Swapping side chains in a minibinder against a DUF2507 protein

The target is a DUF2507 domain-containing protein from Bacillales.

Target sequence: MKKTRSAEHEITLEDISVPSFGYELIREELLTNILGKDAPDILYWSGKHLARTHLLQNLNEISAFFEEAGWGALTVKKELKDELLFELTSPLIRNRILLKPDAHFKLEAGFLAQQIETQIGMISEAYEQIQKKAGIVEITVRWDHKDIIQK

Starting binder, 68 residues: NRPEFDTAEELIEYMAEKEREELKAEGFRDSEAEEGAESFRKVLRRLAELAGGDNLEFVYQLYDVFFN

All structures here are computed, as is every verdict on whether a swap helps, hurts or preserves binding.

The first mutant, E32→P, shows much poorer predicted binding. In the binder's second helix, E32 forms a salt bridge with the target's R52. Proline has no charge to offer and can distort a helix, and either could explain why no reliable pose emerges.

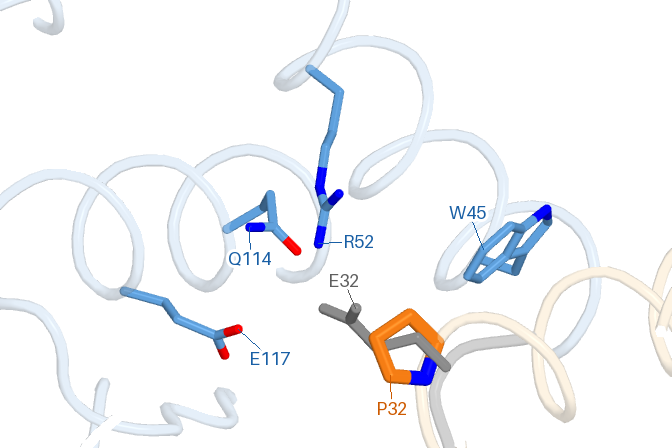
E32→P laid onto the earlier pose near target W45, R52, Q114 and E117, with the old side chain gray, the new one orange and target residues blue. The close-ups each come from a single predicted structure, whose polar contacts are dashed; the text goes by what most predictions agree on, which may be fewer bonds.

Relative to the working design, still the starting sequence, L50→P is predicted to be a far poorer binder. L50 only grazes the target's I34, so the lack of a convincing complex may reflect damage to the binder's second helix.

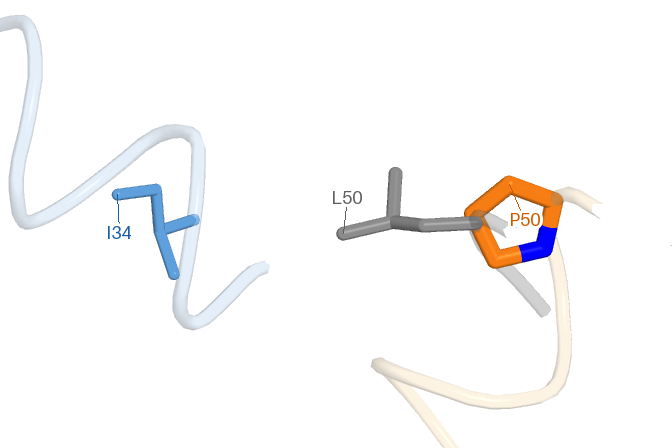
L50→P overlaid on the earlier pose beside target I34.

F28→V is strongly unfavorable for modelled binding. From the loop between the first two helices, F28 rests against the target's W45, H49 and R52. Valine is probably too small to span them, and the mutant finds no dependable placement.

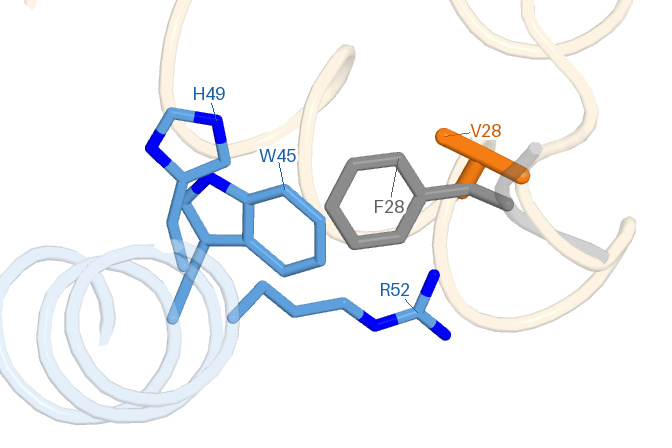
F28→V in the earlier pose, with target W45, H49 and R52.

The K42→N swap severely compromises predicted affinity, leaving the pose uncertain. K42, in the second helix, lies along the target's D38 and I42 and pairs its charge with D41. Short, neutral asparagine likely lacks both the reach and the attraction for this acidic patch.

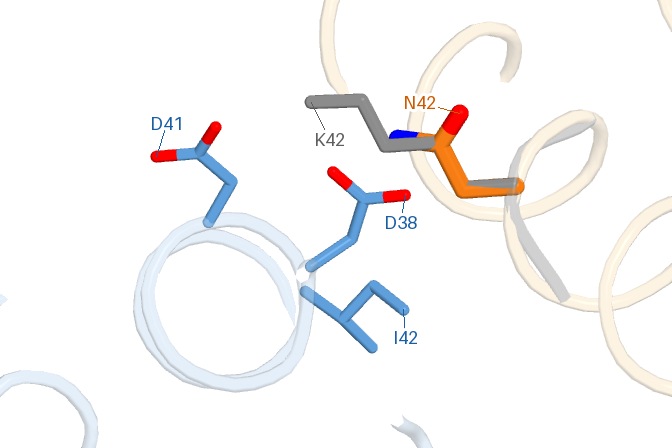
K42→N superimposed on the earlier pose by target D38, D41 and I42.

With R29→S, the binder's computed hold loosens sharply. This loop arginine makes a salt bridge to the target's E117 and leans on I123. Serine is unlikely to manage either job, and no clear binding mode remains.

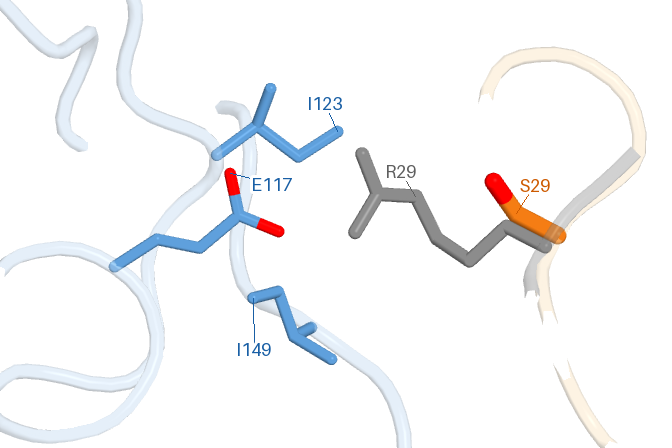
R29→S in the earlier pose, near target E117, I123 and I149.

The F28→Y mutant shows poorer predicted binding. Tyrosine keeps the ring that meets the target's W45, H49 and R52, but adds a hydroxyl at its tip. That polar group may fit badly here, though the pose is too uncertain to tell.

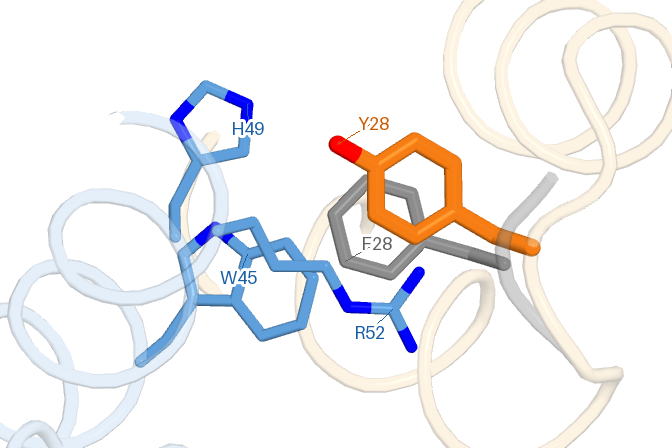
F28→Y overlaid on the earlier pose among target W45, H49 and R52.

Against the working design, R46→I makes a much weaker binder in the model. R46 reaches from the second helix to hydrogen-bond with the target backbone at N33 and I34, while lying against L35 and G36. Isoleucine's side chain cannot donate hydrogen bonds, a plausible reason that the mutant has no settled pose.

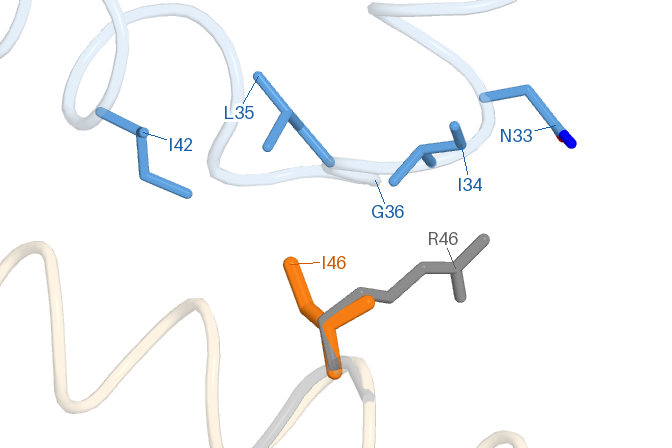
R46→I in the earlier pose, facing target N33 through G36 and I42.

E26→N is predicted to be highly unfavorable for binding, with no trustworthy pose. E26, in the first helix, merely brushes the target's H49, so direct contacts don't explain the loss. Its negative charge may matter near the target's basic residues.

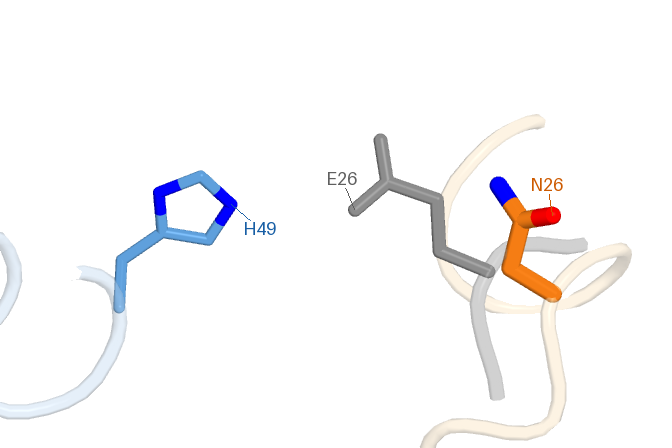
E26→N laid onto the earlier pose next to target H49.

The L50→E swap cuts predicted affinity steeply and gives no credible complex. As with proline, losing a faint contact with the target's I34 seems too little to account for this. Both results suggest that leucine supports the binder's own structure.

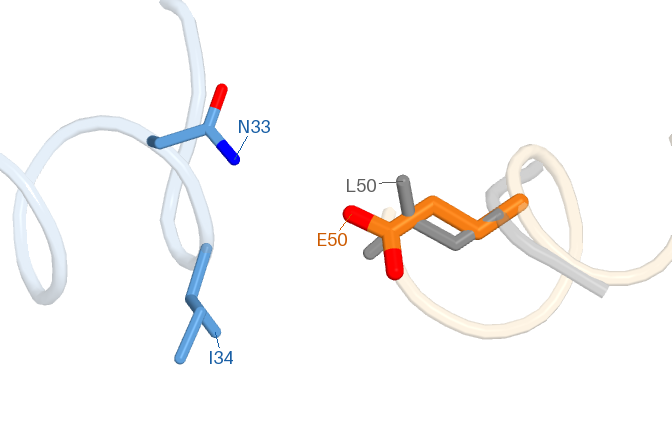
L50→E superimposed on the earlier pose by target N33 and I34.

With E35→M, the modelled hold on the target tightens. E35, in the second helix, packs against the target's W45 and K48 and forms a salt bridge with the latter. Methionine gives up the bridge, keeps both packing partners and adds Y44. A flexible, nonpolar chain seems to suit these aromatic neighbors better than a charge does. This mutant becomes the working design.

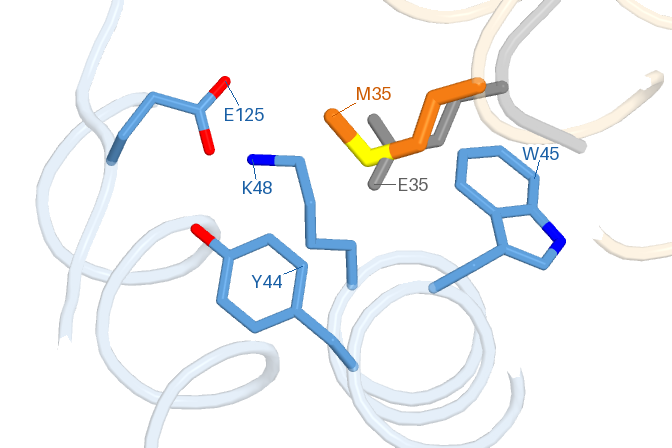
E35→M with target Y44, W45, K48 and E125.

Adding F28→W gives much better predicted binding. Tryptophan retains the contacts with the target's W45, H49 and R52 and extends to Q114, while the binder's E32 gains a salt bridge with target K48. The broader ring system probably fills this site more completely. W28 joins M35 in the working design.

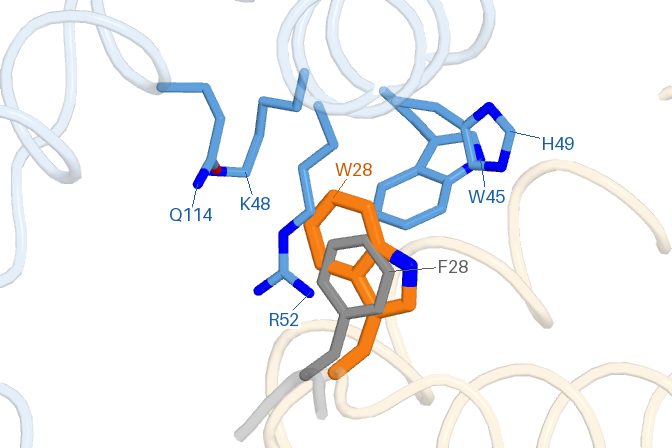
F28→W among target W45, K48, H49, R52 and Q114.

Compared with that design, V43→R is expected to be a far poorer binder. V43, in the second helix, makes a hydrophobic contact with the target's I42. Arginine likely brings too much bulk and charge to this spot, and the model cannot place the mutant with confidence.

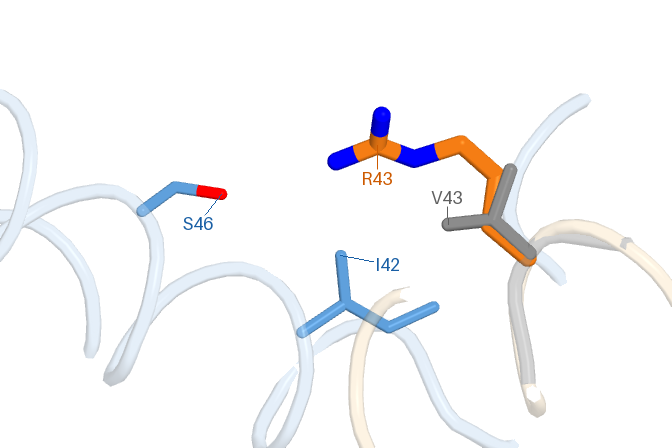
V43→R overlaid on the earlier pose near target I42 and S46.

E32→D is favorable for predicted binding. In the working design, E32 bridges to the target's K48 and sits near the similarly charged E117. The shorter aspartate keeps that bridge but lies close to both E117 and E125, so the contacts offer no clear reason for the gain. D32 is carried forward with W28 and M35.

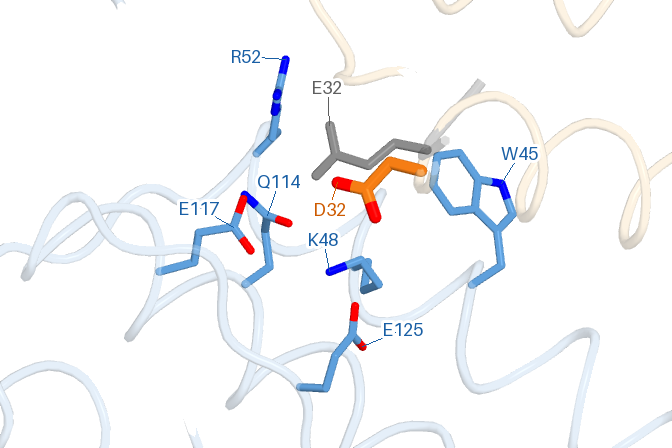
E32→D with target W45, K48, R52, Q114, E117 and E125.

The W28→E swap badly compromises computed affinity, and the pose becomes unreliable. It replaces the rings lying against the target's W45, H49, R52 and Q114 with a smaller, charged side chain. Even with basic R52 nearby, a negative charge appears to be no substitute for broad packing.

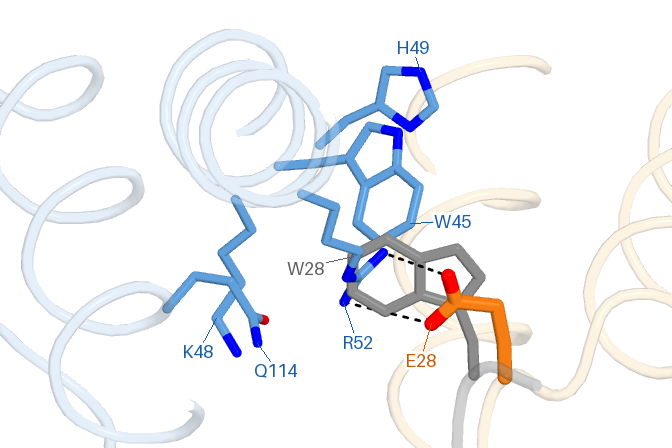
W28→E beside target W45, K48, H49, R52 and Q114.

With S39→K, the predicted hold loosens greatly. S39, in the second helix, touches the target's W45. Lysine keeps that contact and adds D41 and I42, and the binder's K42 gains a salt bridge to target D38. However, the binder's W28 loses touch with target Q114. The longer side chain may nudge the binder out of its best fit, a reminder that new contacts need not mean a better interface.

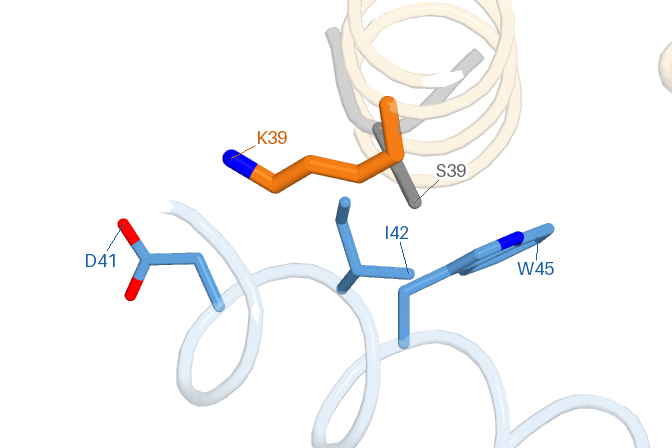
S39→K with target D41, I42 and W45.

The R29→I mutant shows weaker predicted binding. In the working design, R29 forms salt bridges with the target's E117 and E125 and packs against I123, though it also sits near positively charged K48. Isoleucine keeps only the I123 contact. Together with the serine result, this suggests that the charge pairing is worth having, even beside a like charge.

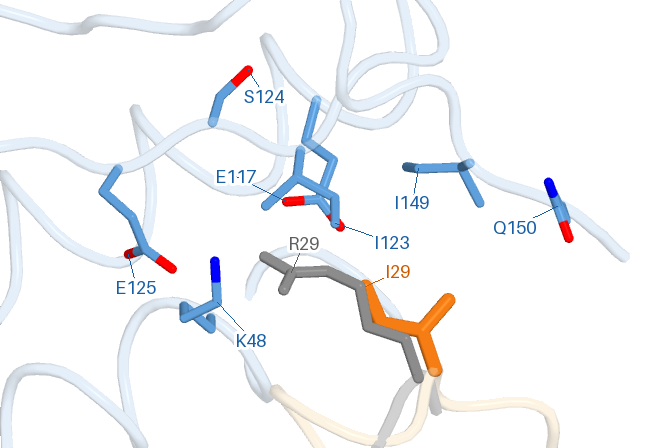
R29→I near target K48, E117, I123, E125 and I149.

Relative to the working design, E26→D is predicted to be a roughly equivalent binder. E26 now just skims the target's R52, whereas D26 hydrogen-bonds to it through the binder's backbone. Unlike asparagine, tried in the starting sequence, aspartate keeps the negative charge, which may be why it is tolerated. With no clear gain, E26 stays.

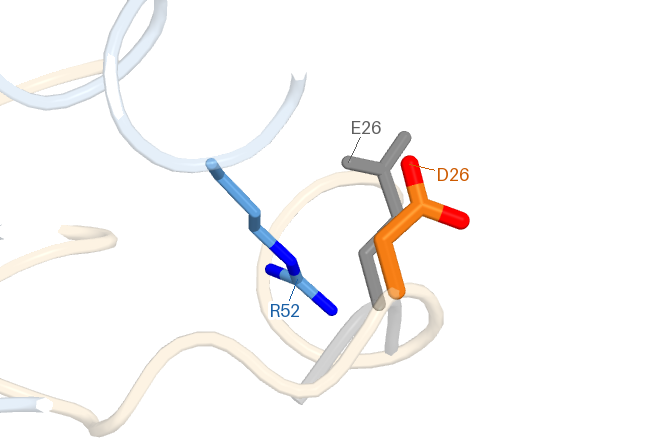
E26→D beside target R52.

The best design overall combines F28→W, E32→D and E35→M. It has a confidently modelled interface and is predicted to bind far better than the starting binder.

Final sequence: NRPEFDTAEELIEYMAEKEREELKAEGWRDSDAEMGAESFRKVLRRLAELAGGDNLEFVYQLYDVFFN

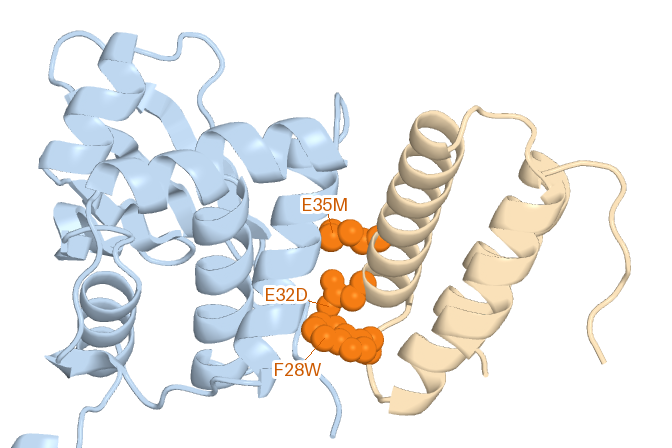
The final complex, with the target pale blue, the binder pale orange and the side chains that differ from the start as orange spheres.

The predictions favor a binder that surrounds the target's W45, here with L23, W28, M35 and S39. Position 28 does best with tryptophan, which also covers target H49, R52 and Q114. Position 35 prefers methionine to glutamate beside target Y44, and position 39 fares better with small serine than with lysine. Nearby, nonpolar V43 meets the target's I42.

Around that packing, the predictions favor arginine at binder position 29 for target E117 and E125, aspartate at 32 for K48, lysine at 42 for D41, and arginine at 46 for the backbone of N33 and I34. They also favor keeping leucine at 50 and an acidic residue at 26, although both make little contact with the target. They argue against proline in the second helix, long charged side chains at 39 or 43, valine, tyrosine or glutamate at 28, and removing the positive side chains at 29, 42 or 46.